# Designing a minibinder against a RelE/ParE family toxin

A tryptophan sits on one of this target's strands, its broad aromatic ring a natural resting place for nonpolar side chains. The target is a RelE/ParE family toxin from a type II toxin-antitoxin system, and the binder is a helical protein of 67 residues. None of these binders has been made or tested, so every structure and binding effect here is a prediction.

Target sequence: MAKDPQVPRPTRKSEYTIVFASEGARKGWQDLAATIRGPLADTWDFLIRTPTERTPTNYPLKGEELGIITRAGTRHVRWQHKPTARGDARIWFYVAGQTVFLEQVHTRHPNQTK

Starting binder: QKFTDSDYSFLNKLISKAKSDGRTKLIKLRNGESVSNSTIVAAAAPALAKESDDSMERFDRILKKLQ

Predicted structure:
């Protein structure tokens, strides 16, 4: 047991869980956490609360191939989220049940360009 | 295979751009090879996410040829 354990964050029943659906998503998220920490924290809050709310920065992709991802024989809507309105970061995700699956996380600014 | 030479060139350019970002495995699409649309989308996604709506629409149209 840690010497001063953290109080666990309580969650509402209506909140979503966020998981990585690929290693690329995990690495991209890590890069964004290092470069756009504030906007990524806002992104987290948005995704756990209203991941399928359509906004100028959160919307389903169009097209039968781009707008749909098939996983384990089930078709899902592919969504794009822009953590910053003017930045180049993009998150592709889908929702199944109460879970947000991060499929791809794209960044303009790799860690080694600091 | 239903892709034209222009289709292969377009797709392979996107995949090459995506690889240069260091996020995806390199693949090269060749006539006569069977590759799933989901694999192509995954390979091209980092570059495609930065493309114009017209390029995304073209990408989607090309992949529909395999359906």
């Amino acid at each position: 047991m840690a010497k001063d354990p953290q109080v666990p964050r309580p969650t509402r029943k209506s909140e979503y869980t966020i998981v990585f659906a690929s290693e690329g998503a995990r690495k991209g998220w890590q890069d964004l956490a290092a470069t756009i920490r504030g906007p990524l924290a806002d992104t987290w809050d948005f995704l756990i609360r209203t991941p399928t709310e359509r906004t100028p920065t959160n919307y389903p992709l169009k097209g039968e191939e781009l707008g749909i991802i098939t996983r384990a024989g089930t078709r899902h809507v592919r969504w794009q989220h822009k953590p910053t309105a003017r930045g180049d970061a993009r998150i592709w995700f889908y929702v199944a049940g109460q879970t947000v699956f991060l499929e791809q996380v794209h960044t303009r600014h790799p860690n080694q360009t600091k | 295979q239903k892709f034209t030479d222009s289709d292969y060139s377009f797709l392979n350019k996107l995949i090459s751009k995506a690889k240069s970002d260091g996020r995806t495995k390199l693949i090269k699409l060749r006539n006569g090879e069977s590759v799933s649309n989901s694999t192509i989308v995954a390979a091209a996604a980092p570059a495609l996410a930065k493309e114009s709506d017209d390029s995304m629409e073209r990408f989607d149209r090309i992949l529909k040829k395999l359906q």

That tryptophan is the target's W92, with R90, Q104 and H106 on the strands around it. The binder's helix 3 lies against this surface, while helix 4 meets a target loop running from G63 to L66. Each trial makes one or two replacements in the parent, the best design so far, and is compared with it.

## Helix 3 and the helpers around it

What happens with P46L and D60L together? The binder's P46 rests against the target's H106. Its D60 touches target G63 and E65 and hydrogen-bonds to the backbone of E64, E65 and L66.

Prediction: The pair is damaging, and the variant cannot be placed reliably. Leucine's side chain cannot make aspartate's hydrogen bonds, which is a plausible cause, though losing the proline may also matter.

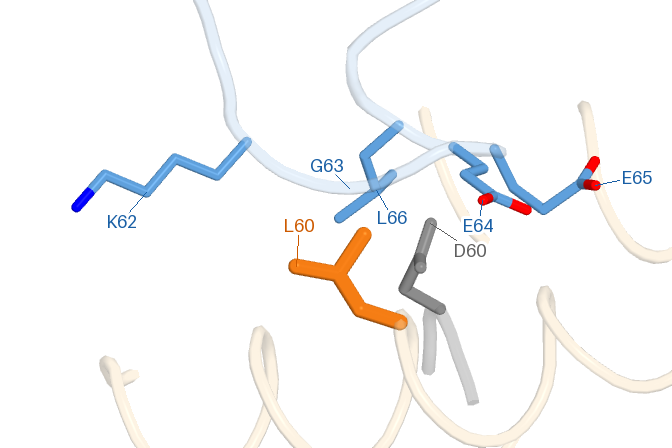
D60L overlaid on the parent's pose beside target residues K62 to L66, with the old side chain gray, the new one orange and the target's residues blue. In every panel, a dashed line is a polar contact in that particular model; the discussion ignores those that don't recur across predictions.

What does K50G do? The binder's K50, on helix 3, only grazes the target's T107 and R108.

Prediction: Glycine is tolerated, although the binding geometry becomes uncertain. The lysine probably contributes little, and the parent stays as it is.

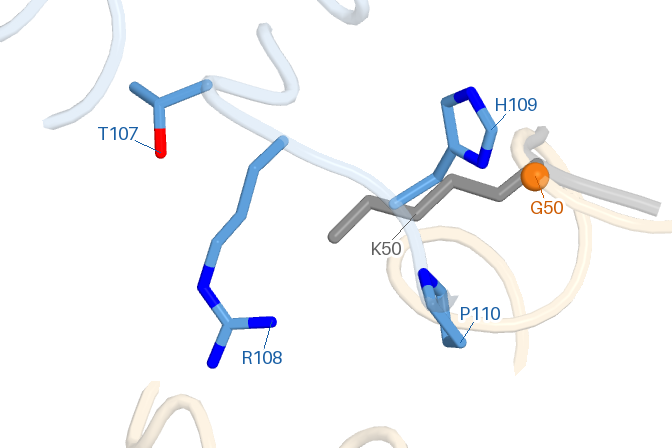
K50G near the target's T107, R108, H109 and P110.

How do A49F and L63M fare? The binder's A49 nestles against target R90, W92 and H106, and L63 on helix 4 leans on target E65.

Prediction: Together they are damaging, and no dependable pose emerges. A rigid phenyl ring may be hard to fit where a methyl group sat, but its effect cannot be separated from that of L63M.

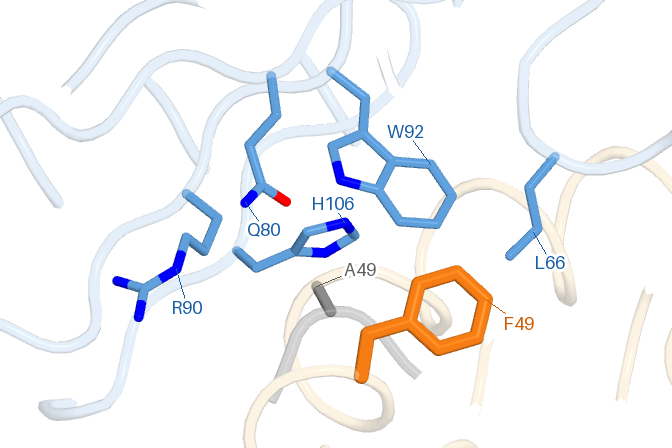
A49F overlaid on the parent's pose, with target L66, Q80, R90, W92 and H106.

What about K17V? K17 belongs to the binder's helix 1 and has no lasting contact with the target.

Prediction: The replacement is tolerated, with no clear gain and an uncertain pose. That fits a position outside the interface, and the lysine stays.

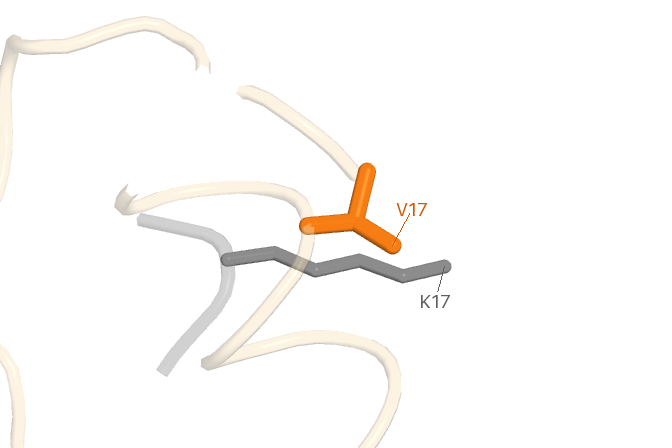
K17V, with no target residue near enough to draw.

## Between the target's L66 and W92

What follows from L48D with D60Y? The binder's L48 bridges target L66 and W92, while D60 holds the backbone of the target's loop.

Prediction: This combination is damaging and leaves the pose unresolved. Either replacement could be responsible: one puts a charge between nonpolar groups, and the other swaps a compact hydrogen-bond acceptor for a bulky ring.

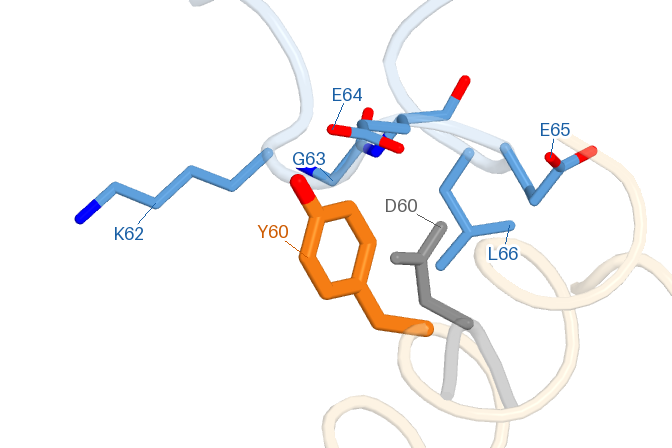
D60Y overlaid on the parent's pose, next to target residues K62 to L66.

And L48Y alone? Here the only change is to the leucine lying against target L66 and W92.

Prediction: Tyrosine proves damaging, with no reliable placement on the target. Since this replacement is isolated, it suggests that the space suits leucine's shape and nonpolar character better than a longer ring with a polar tip.

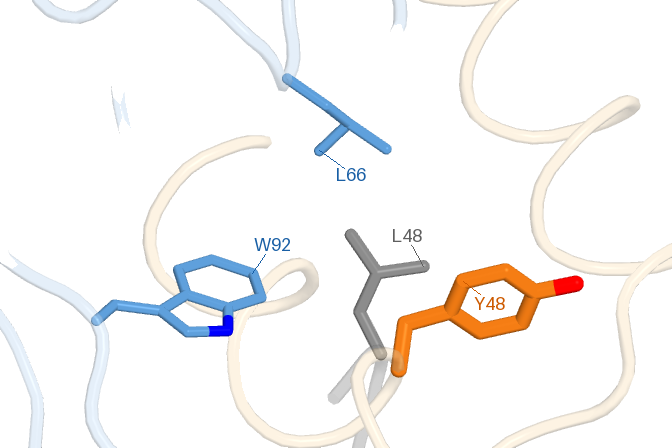
L48Y overlaid on the parent's pose, with the target's L66 and W92.

## Helix 3 along the strands

What do P46K and K50I do as a pair? The binder's P46 contacts target H106, and K50 skims T107 and R108.

Prediction: The effect is damaging, and the model settles on no clear pose. Both variants lacking P46 fare worse, which hints that its compact ring is useful, but each also carries a second replacement.

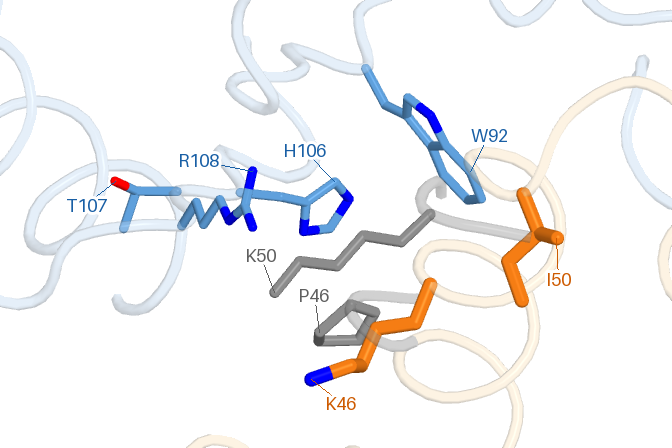
K50I and P46K overlaid on the parent's pose, with target W92, H106, T107 and R108.

How about L48R with A49S? These binder neighbors both touch target W92, with L48 also reaching L66 and A49 reaching R90 and H106.

Prediction: This pair is damaging, and its position on the target is doubtful. Both replacements make a nonpolar patch more polar, so burying it probably costs more.

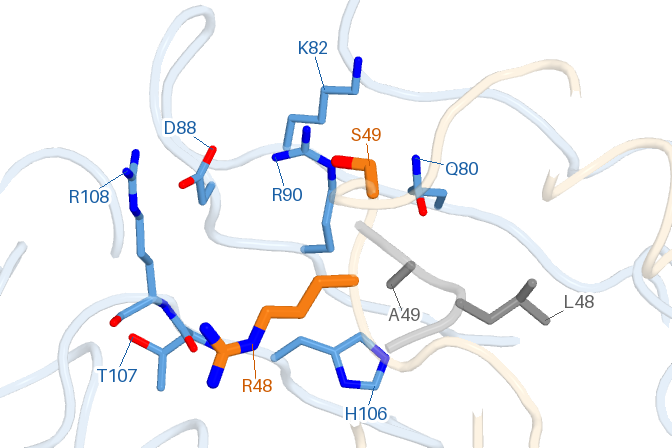
A49S and L48R overlaid on the parent's pose, with target residues including Q80, D88, R90 and H106.

What is the effect of A45T? The methyl group of the binder's A45 sits against target W92.

Prediction: Threonine is damaging, and no trustworthy pose results. It branches close to the backbone and suits helices less well than alanine, so it may disturb a close fit against the ring.

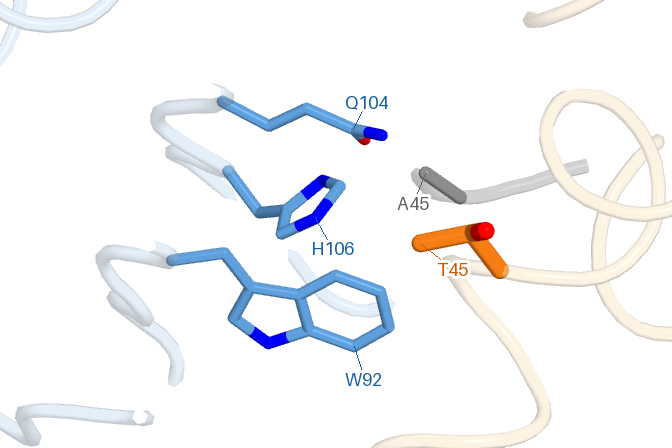
A45T beside the target's W92, Q104 and H106.

What does K50F do? The binder's lysine has only its glancing contact with target T107 and R108.

Prediction: Phenylalanine is strongly advantageous, and this variant becomes the parent. F50 lies against target D88, A89, R90, H106, T107 and R108, although the binder's Q67 loses its hydrogen bond to target E65.

Charged and polar residues still offer backbone and side-chain carbons for a ring to cover. Because glycine here changes little, the gain probably comes from this added contact more than from removing a positive charge near the arginines.

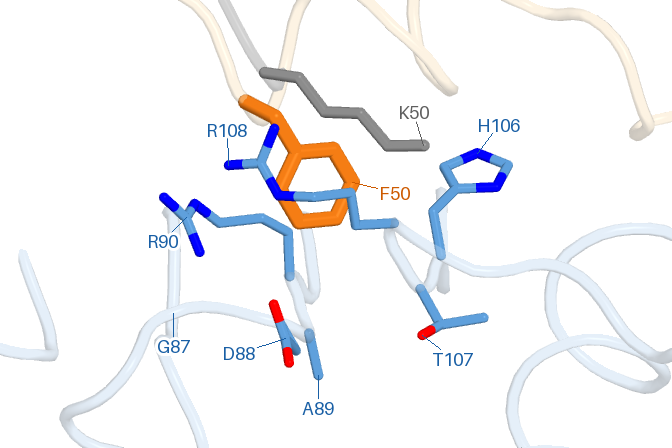
K50F among the target's G87, D88, A89, R90, H106, T107 and R108.

## The binder's outer positions

What happens with E57D? E57 lies on the binder's helix 4 and makes no consistent contact with the target.

Prediction: The shorter acid is tolerated but is not carried forward. D57 also stays clear of the target, while the binder's Q67 picks up a contact with target E65. Keeping the same charge outside the interface seems to matter little.

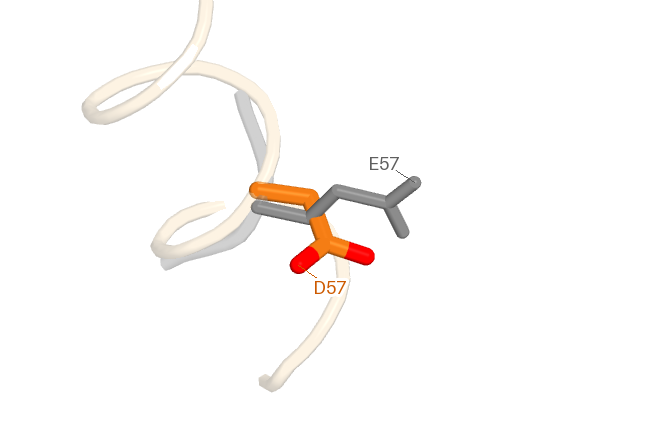
E57D, with no target residue close enough to show.

How does K17V fare in the parent carrying F50? The binder's K17 still has no stable target contact.

Prediction: This time it is severely damaging. V17 brushes target P110 and N111, and the binder's A49 and M56 gain contacts with target H106 and L61, respectively. Meanwhile F50 loses target A89 and T107, and the binder's F59 loses target L66. Those losses may contribute, but the contacts do not explain how a replacement on helix 1 causes them.

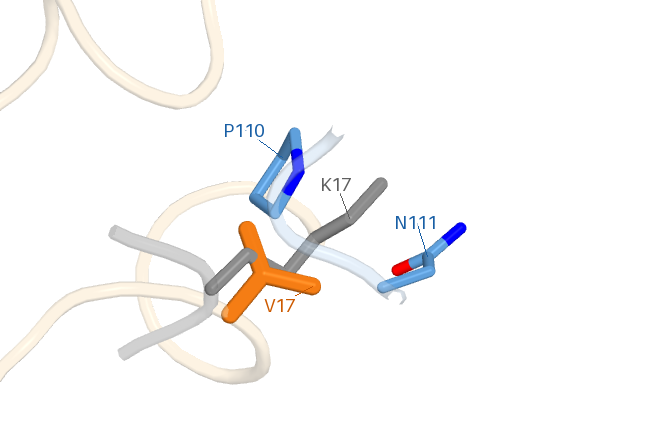
K17V near the target's P110 and N111.

## The surface around W92 and Q104

What does A45H do? In the current parent, the binder's A45 touches both W92 and Q104 of the target.

Prediction: Histidine is heavily damaging. H45 keeps those partners and adds target R90 and H106, and the binder's V41 reaches W92, but the whole pose shifts. As with threonine, the likely problem is a side chain too large for the spot. More contacts need not mean a better fit.

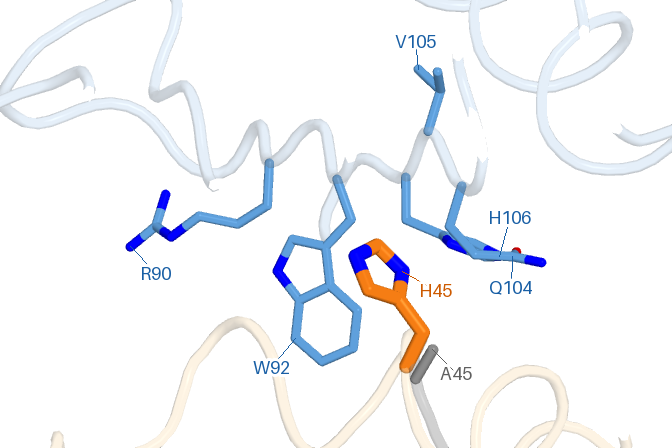
A45H with target R90, W92, Q104, V105 and H106.

What comes of A42T with A49M? The binder's A42 just skirts target Q104. Its A49 now rests on target R90 and W92, with a backbone hydrogen bond to R90.

Prediction: The pair is advantageous, and both replacements pass into the new parent. T42 still only grazes Q104. M49 keeps the hydrogen bond and spreads across target R90, I91, W92, Q104 and H106, while the binder's V41 gains contact with W92.

Methionine is flexible and may follow this surface in a way that phenylalanine cannot. The contacts point toward M49, but neither replacement is tried alone, so the credit belongs to the pair.

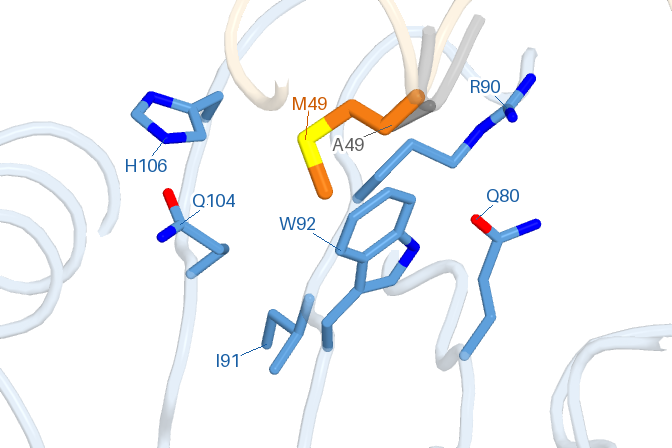
A49M with the target's Q80, R90, I91, W92, Q104 and H106.

What about V41I? The binder's V41, on helix 3, now leans on target W92.

Prediction: Isoleucine is tolerated, with no real gain. I41 contacts target R78 in place of W92, apparently an even trade, and the parent keeps valine.

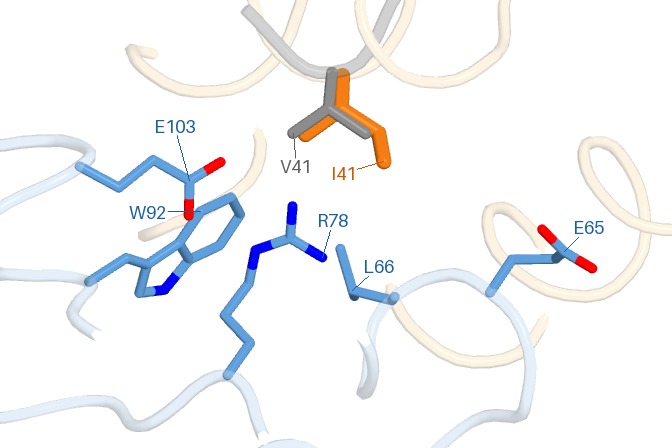
V41I with target E65, L66, R78, W92 and E103.

## The core of the interface and its surroundings

How do K17V and A43T behave together? Neither binder position, on helices 1 and 3 respectively, is in regular contact with the target.

Prediction: The pair is tolerated and leaves the parent unchanged. Neither new side chain engages the target. Elsewhere, the binder's N37 and V41 gain contacts with target E65 and L66, respectively, and T42 forms a backbone hydrogen bond with Q104. The binder's F59 and K64 lose their packing against target L66 and E64, so gains and losses may cancel. The effect of K17V appears to depend on the surrounding sequence.

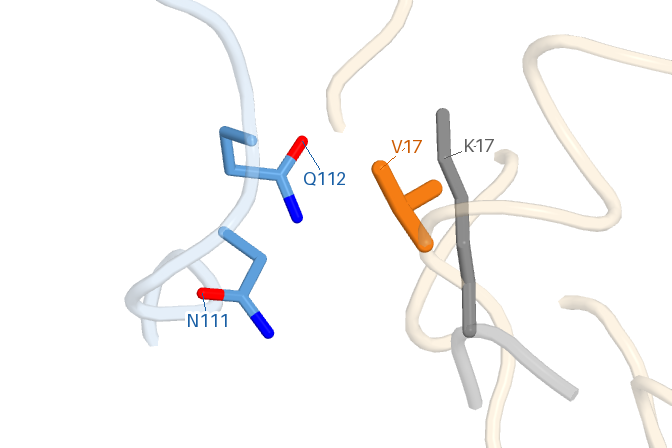
K17V with the target's N111 and Q112.

What happens when A45T joins L48D? The binder's A45 contacts target W92 and Q104, and L48 spans target L66 and W92.

Prediction: The combination is severely damaging, and the pose can no longer be trusted. Crowding at one position and a buried charge at the other are plausible causes, consistent with the earlier trials at both.

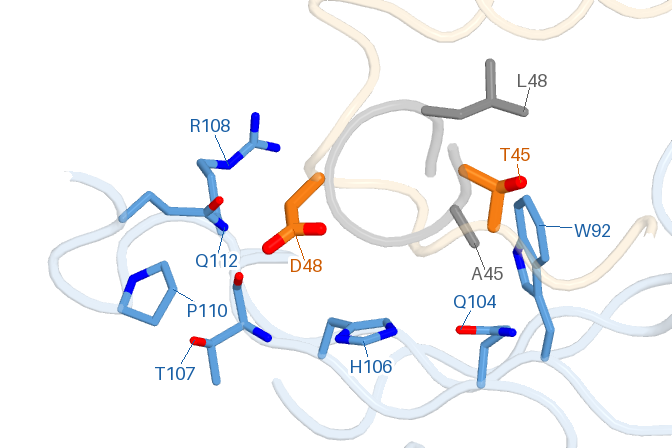
A45T and L48D overlaid on the parent's pose, with target residues including W92, Q104 and H106.

What does K25V do? K25 sits on the binder's helix 2, without any persistent target contact.

Prediction: Valine here is highly damaging, and no convincing pose is found. The contacts offer no explanation. Valine's poor fit in helices might unsettle the binder's own fold, but that is a guess.

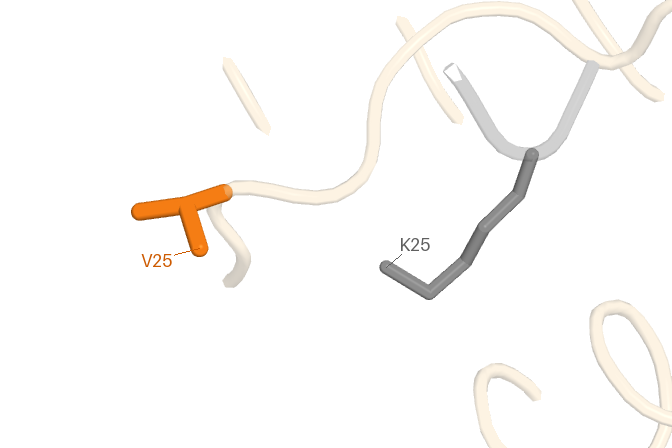
K25V overlaid on the parent's pose, with no target residue near enough to draw.

## What this target wants

The best design carries A42T, A49M and K50F. It is predicted to be far better than the start, and its interface is modelled with confidence.

Final binder: QKFTDSDYSFLNKLISKAKSDGRTKLIKLRNGESVSNSTIVTAAAPALMFESDDSMERFDRILKKLQ

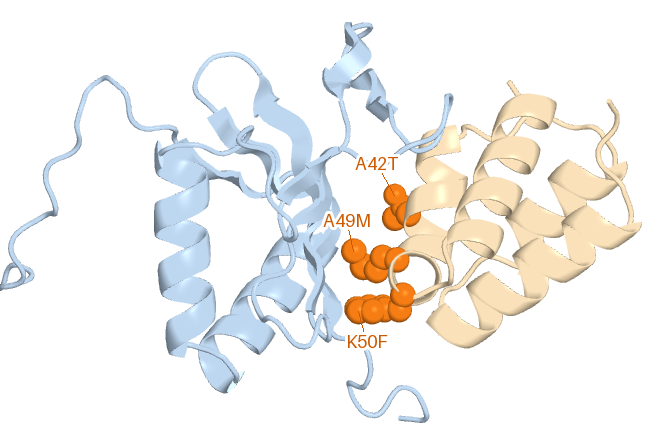
The final complex, with the target pale blue, the binder pale orange and the side chains that differ from the start as orange spheres.

The predictions favor a largely nonpolar face on the binder's helix 3. Position 50 gives the clearest gain, with an aromatic ring covering the target's D88 to R90 and H106 to R108. Against target W92, they favor a small alanine at 45, leucine at 48 and a flexible methionine at 49, the last supported only together with T42. Position 41 accepts valine or isoleucine, and proline at 46 remains against target H106.

At the target's loop, the favored design keeps the binder's D60 hydrogen-bonded to the backbone, though its replacements are tried only in pairs. The binder's M56 and F59 cover target L66, N37 and L63 meet target E65, and K64 forms a salt bridge with target E64.

The predictions argue against larger side chains at 45 and against tyrosine at 48, and less directly against a charge at 48 or a bulky residue at 60. They also advise care outside the interface, where valine is damaging at binder position 25 and unpredictable at 17.